Binder mutations against a DUF4412 domain-containing protein

The target is a DUF4412 domain-containing protein from Crocinitomicaceae, or possibly one domain of it. Its site is a sheet of strands rich in methionine and other nonpolar residues, bordered by helices and loops bearing aromatic and charged side chains.

Target sequence: MKIKAILSIAVFMFSMTAISQVNKGKISYDVYLSSDDPAVAAYADQMEGSMLELTFMDGKIRSDMFIGQMMTTTSISHKGQDTTLVLLDGMMGKIAMKVTENDMDEEQRLAYEDREIELIDETKEIMGYTCKKAILTAGDANESVIWYTDEIMPSYREGQYLYEEIPGTPLEMYSKWGKMDMKIVAYEFKEKLKKTEEIFNKNVPDGFTVKTSEEMRKFGR

Starting design, a helical minibinder of 65 residues: GKKTVVKELTSLAKKLKKAKPEEEEDIIEEAQGITLVYVGGGDIEDYLFALFFTLYVIMLKKKKQ

All structures and binding outcomes here are computed predictions, and none has been measured. Each mutant is made from the current lead, the best binder so far, and compared with it.

1. Does mutating phenylalanine 49 to aspartate strengthen, weaken or preserve binding? Prediction: It weakens binding greatly. In the binder's third helix, Phe49 rests against target Trp177, whereas the mutant cannot be placed reliably on the target. A short, negative side chain probably suits this aromatic neighbour poorly. The starting design remains the current lead.

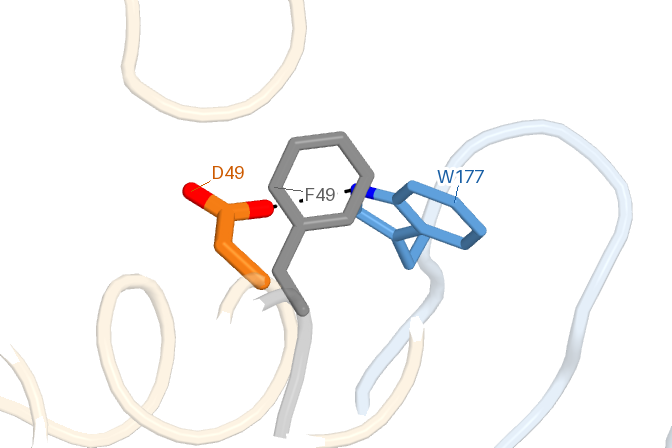
Phenylalanine 49 to aspartate beside target Trp177, with the old side chain gray, the new one orange and the target blue. Here and below, any dashes link polar atoms that lie close in one sampled model; some don't hold up in repeat predictions, and the text doesn't count them.

2. What verdict would you give lysine 61 to tyrosine? Prediction: Favourable; computed binding goes up. Lys61, in the binder's third helix, lies against target Met92, while the tyrosine finds no consistent partner. Elsewhere, binder Lys15 replaces Leu12 against target Phe219, and binder Phe52 reaches target Leu33. The local contacts do not explain the gain. This mutant becomes the current lead.

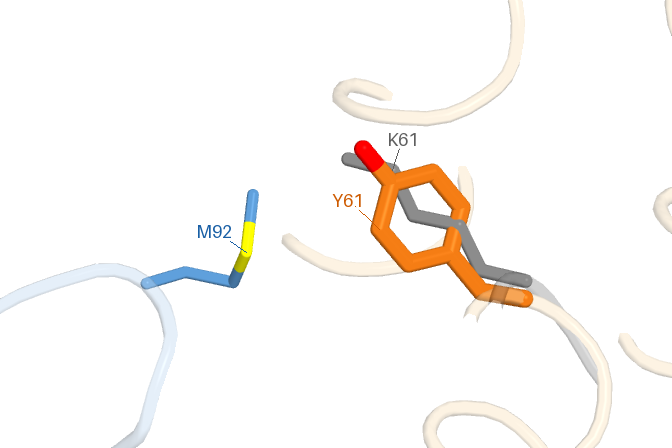
Lysine 61 to tyrosine, with target Met92.

3. Does methionine 59 to phenylalanine disrupt association with the target? Prediction: Yes, severely. Binder Met59, in the third helix, fits against Tyr43 and Gln46 on a target helix, but the phenylalanine only grazes them. A flexible chain may settle here more easily than a rigid ring. Methionine stays.

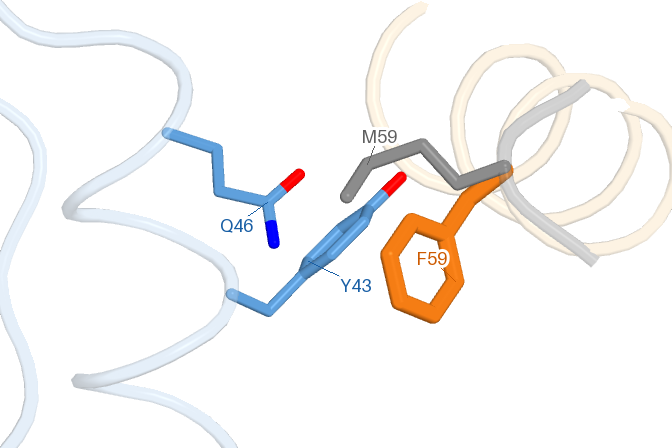
Methionine 59 to phenylalanine, with target Tyr43 and Gln46.

4. Does glutamine 32 to serine undermine what the current lead does well? Prediction: Yes, it undermines it. From the binder's second helix, Gln32 lies against target Leu88. Serine merely brushes target Leu88, Met92 and Met216, which suggests it is too short to cover this nonpolar patch. Glutamine is kept.

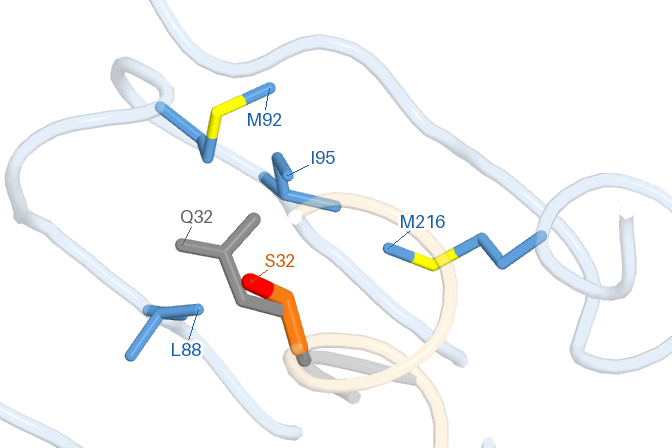
Glutamine 32 to serine, with target Leu88, Met92, Ile95 and Met216.

5. In what direction, if any, do glutamate 29 to asparagine, phenylalanine 52 to tyrosine and isoleucine 58 to alanine together move binding? Prediction: Sharply downward. In the binder's second helix, neutral Asn29 loses the glutamate's salt bridges to target Lys211 and Lys218. In the third, residue 52 trades target Leu33, Met47 and a backbone hydrogen bond to Tyr43 for Met180, while residue 58 shifts a faint contact from target Met71 to Met91. Lost charge pairing and altered packing may both matter, but no single mutation can be blamed. All three are dropped.

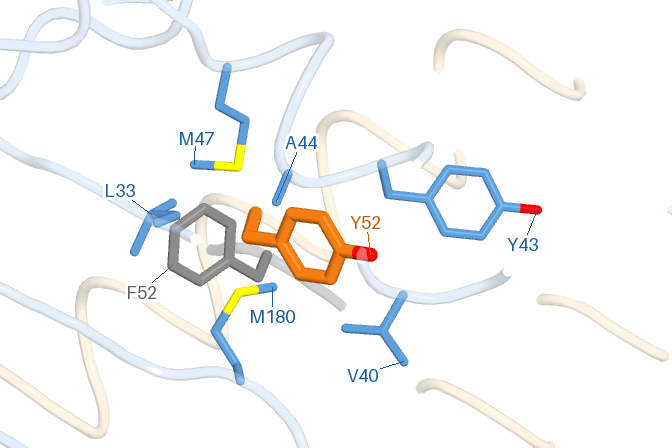
Phenylalanine 52 to tyrosine, with target Leu33, Tyr43, Met47 and Met180.

6. Would you expect leucine 36 to isoleucine to strengthen, weaken or preserve binding? Prediction: It weakens binding greatly. Leu36, in the binder's second helix, nestles among target Val86, Leu88, Ile95, Met97 and Met216. The mutant yields no dependable bound structure. Isoleucine is equally large and nonpolar, so its branching next to the backbone may spoil the fit or strain the helix. Leucine stays.

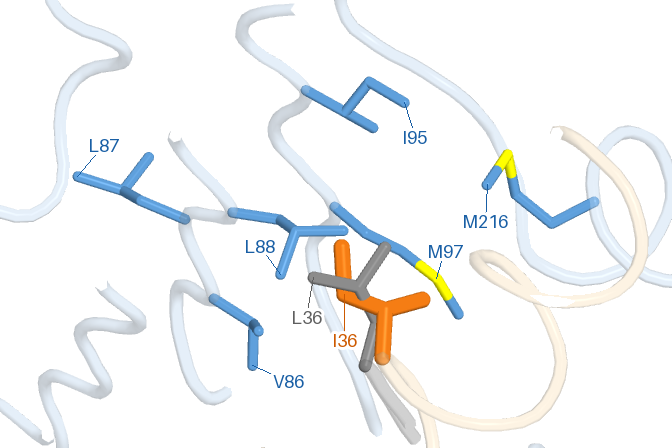
Leucine 36 to isoleucine, with target Val86, Leu88, Ile95, Met97 and Met216.

7. What is your verdict on glutamate 45 to isoleucine? Prediction: Unfavourable; modelled binding goes down. At the start of the binder's third helix, Glu45 hydrogen-bonds to target Ser144 and Ser175. Isoleucine instead touches target Ile146 and Met173, and this nonpolar contact apparently fails to repay the lost bonds. The mutation is set aside.

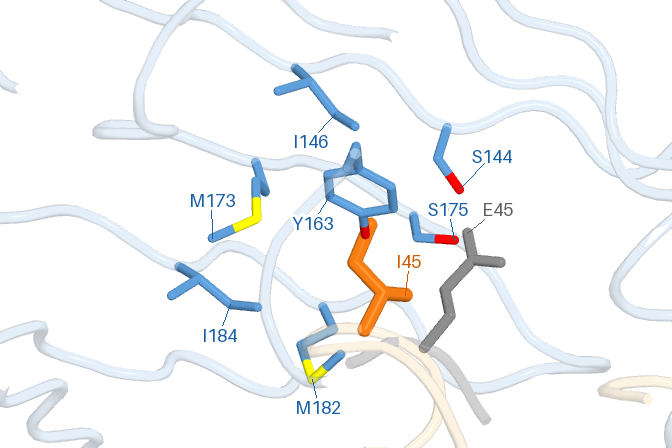
Glutamate 45 to isoleucine, with target Ser144, Ile146, Met173 and Ser175.

8. Does glycine 41 to leucine disrupt association? Prediction: No, association is promoted. Gly41, at the end of the binder's second helix, hardly reaches target Met104 and Gln160. Leucine settles against target Val99, Thr100, Glu101 and Met104, probably burying surface that glycine leaves open. The backbone of binder Val39 also gains a hydrogen bond to target Tyr161. This mutant becomes the current lead.

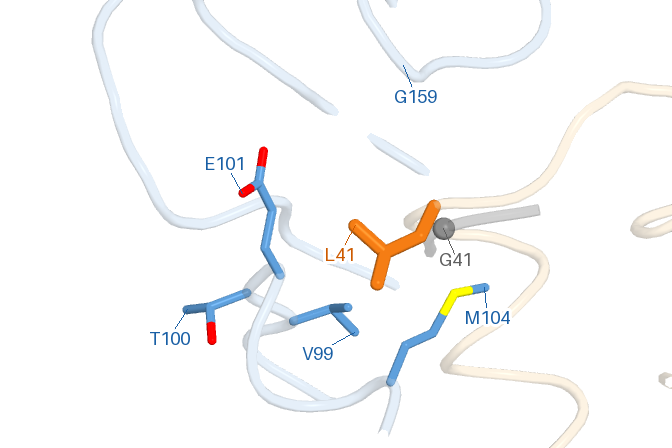
Glycine 41 to leucine, with target Val99, Thr100, Glu101 and Met104.

9. Does valine 5 to leucine undermine the current lead? Prediction: Yes, expected binding falls. Val5, in the binder's first helix, has no regular target partner. Leucine reaches target Trp177, but binder Glu8 loses touch with target Gln108. The larger side chain may nudge the helix out of position. Valine is kept.

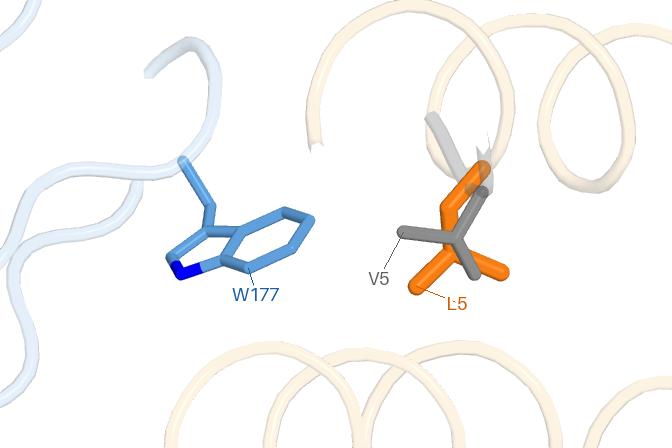
Valine 5 to leucine, with target Trp177.

10. Which way, if any, does aspartate 46 to glycine move binding? Prediction: Downward. Binder Asp46, early in the third helix, only skims target Tyr112, and glycine only skims target Trp177. These faint contacts explain little. Glycine may loosen the helix, and binder Glu29 also loses its packing against target Lys211. Aspartate stays.

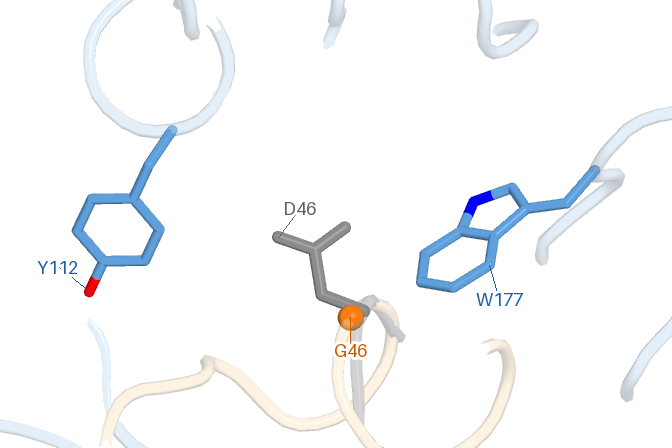
Aspartate 46 to glycine, with target Tyr112 and Trp177.

11. By your estimate, does leucine 51 to asparagine strengthen, weaken or preserve binding? Prediction: It strengthens binding. Leu51, in the binder's third helix, sits against target Met65, Ile67, Met71 and Thr73. Asparagine keeps those neighbours and adds a hydrogen bond to Thr73, plausibly satisfying a hydroxyl in otherwise greasy surroundings. This mutant becomes the current lead.

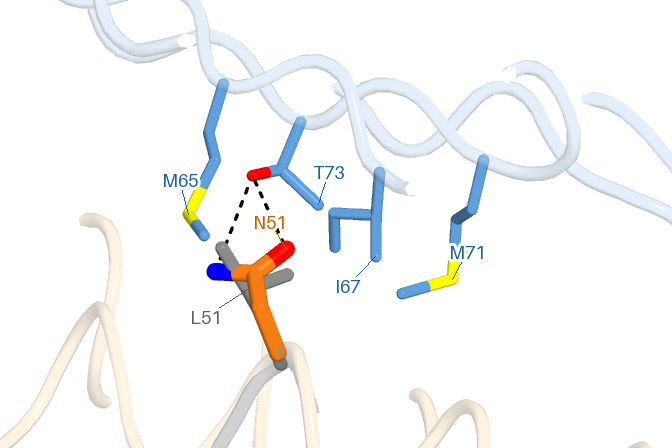
Leucine 51 to asparagine, with target Met65, Ile67, Met71 and Thr73.

12. How would you judge glycine 1 to serine? Prediction: Neutral; computed binding is about flat. The binder's first residue exchanges glancing contacts with target Ala111 and Tyr112 for equally light ones with Glu107 and Leu110. Binder Lys2 gives up hydrogen bonds to target Ser144, Ser175 and Lys176 but gains a salt bridge to Asp114, perhaps an even trade. The current lead is unchanged.

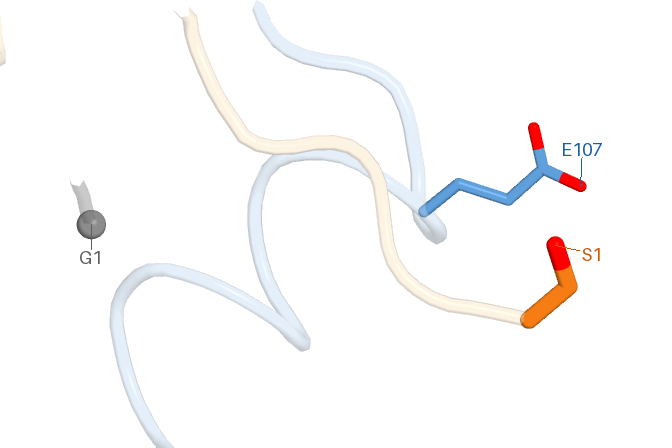
Glycine 1 to serine near target Glu107, with the old binder laid onto the new pose.

13. Do tyrosine 47 to alanine, phenylalanine 49 to lysine and phenylalanine 53 to leucine together disrupt association? Prediction: No, association is promoted. All lie in the binder's third helix. Ala47 keeps target Met65 and Tyr161 but loses the tyrosine's hydrogen bonds and its packing with target Leu52 and Thr73. Binder Lys49 loses target Lys176 and Met180, stays against Trp177 and Met182, and hydrogen-bonds to Ser175. Unlike aspartate, lysine has a long carbon chain that may stand in for the ring. Binder residue 53 moves from target Met180 to Trp177. The gain cannot be assigned to any one mutation, and all three pass into the current lead.

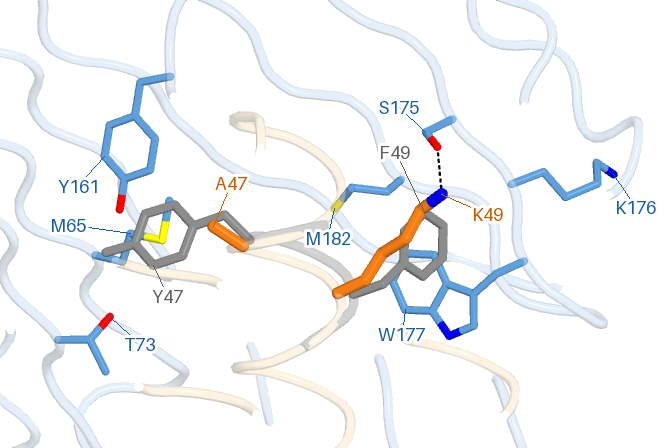
Tyrosine 47 to alanine and phenylalanine 49 to lysine, with target Met65, Thr73, Tyr161, Ser175, Trp177 and Met182.

14. Does asparagine 51 to glutamine undermine the current lead? Prediction: No, it keeps pace. Both amides touch target Ile67 and Met71 and hydrogen-bond to Thr73, and glutamine also reaches Met65. The shared bond seems to matter more than chain length. Asparagine stays.

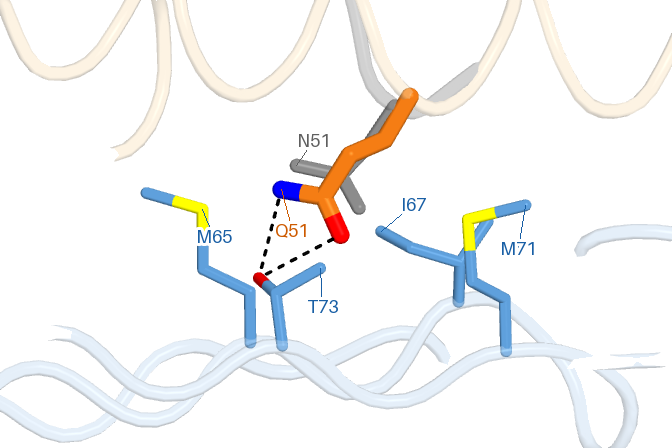
Asparagine 51 to glutamine, with target Met65, Ile67, Met71 and Thr73.

15. In what direction, if any, does phenylalanine 52 to arginine move binding? Prediction: It stays roughly put. Arginine retains target Leu33, Met47 and the backbone hydrogen bond to Tyr43, but loses the ring's other partners, including target Val31, Ile67 and Trp177. A salt bridge gained between binder Glu29 and target Lys218 may help compensate. Phenylalanine is kept.

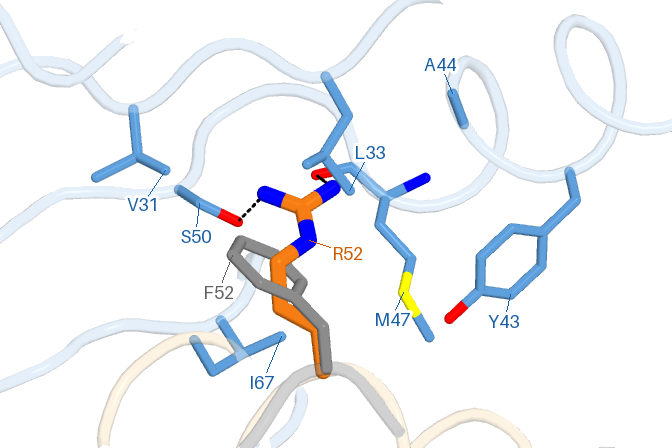
Phenylalanine 52 to arginine, with target Val31, Leu33, Tyr43, Met47 and Ile67.

16. What verdict would you give leucine 36 to phenylalanine? Prediction: Neutral; modelled binding is about level. The ring keeps the leucine's contacts with target Val86, Leu87, Leu88, Ile95, Met97 and Met216, and adds Ala96. The patch appears to accept extra bulk, which supports shape as the trouble with isoleucine. Leucine stays.

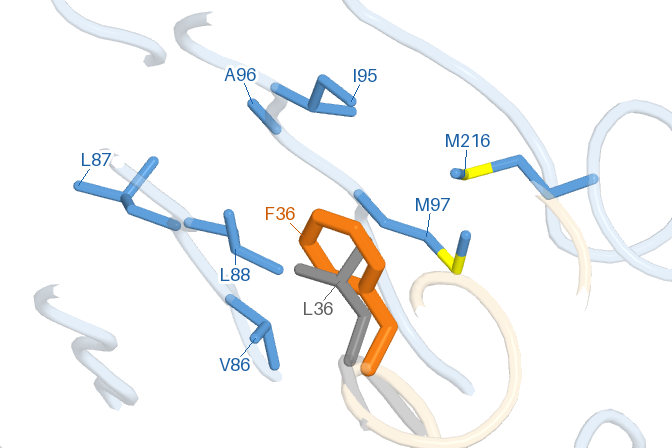
Leucine 36 to phenylalanine, with target Val86, Leu88, Ile95, Ala96, Met97 and Met216.

17. Does lysine 2 to tryptophan disrupt association? Prediction: No, it is essentially unaffected. In the binder's opening loop, Lys2 lies against target Leu110 and Ala111 and forms a salt bridge with Asp114. Tryptophan keeps these neighbours, hydrogen-bonds to Asp114 and the Leu110 backbone, and extends to target Gly139 and Asp140. The wider contact may simply offset the lost charge pair. Lysine is kept.

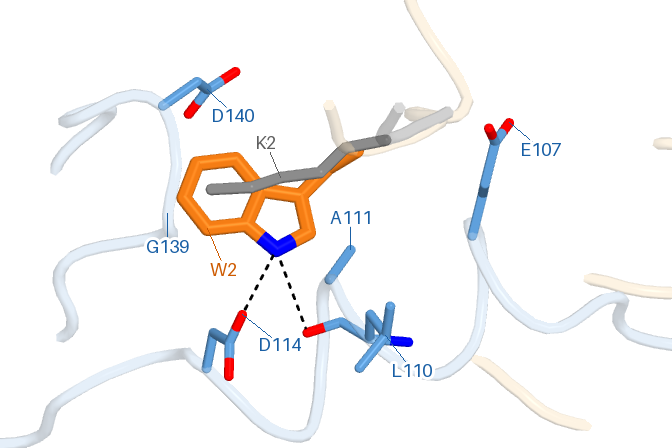
Lysine 2 to tryptophan, with target Leu110, Ala111, Asp114, Gly139 and Asp140.

The best design is mutant 13, which has a confidently modelled interface and is predicted to bind far better than the start. It carries glycine 41 to leucine, tyrosine 47 to alanine, phenylalanine 49 to lysine, leucine 51 to asparagine, phenylalanine 53 to leucine and lysine 61 to tyrosine.

Final sequence: GKKTVVKELTSLAKKLKKAKPEEEEDIIEEAQGITLVYVGLGDIEDALKANFLTLYVIMLYKKKQ

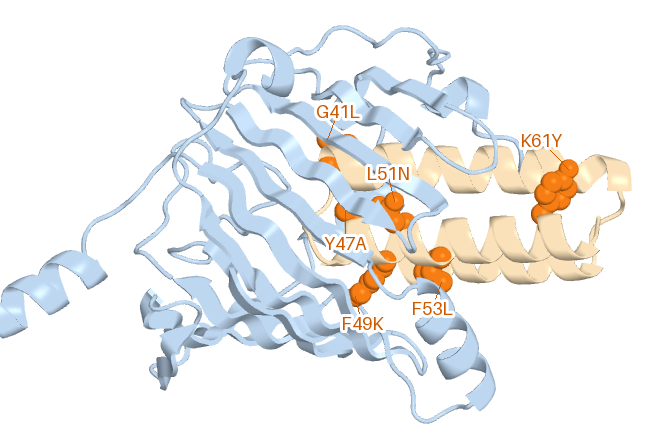
The whole final complex, with the target pale blue, the binder pale orange and side chains that differ from the start as orange spheres.

The predictions favor a binder whose second and third helices cover the target's nonpolar sheet. On the binder, that means leucine or phenylalanine at 36, leucine at 41, the reach of glutamine at 32 and flexible methionine at 59. They also favor well-placed polar groups: an amide at 51 for target Thr73, glutamate at 45 for target Ser144, and possibly glutamate at 29 for the nearby target lysines. Binder Tyr61 helps for unclear reasons, while Ala47, Lys49 and Leu53 are supported only as a set. Serine at 1, tryptophan at 2 and arginine at 52 are tolerated without gain.

The predictions weigh most heavily against aspartate at binder position 49, isoleucine at 36, phenylalanine at 59 and the combination of Asn29, Tyr52 and Ala58. They also disfavor serine at 32, isoleucine at 45, leucine at 5 and glycine at 46.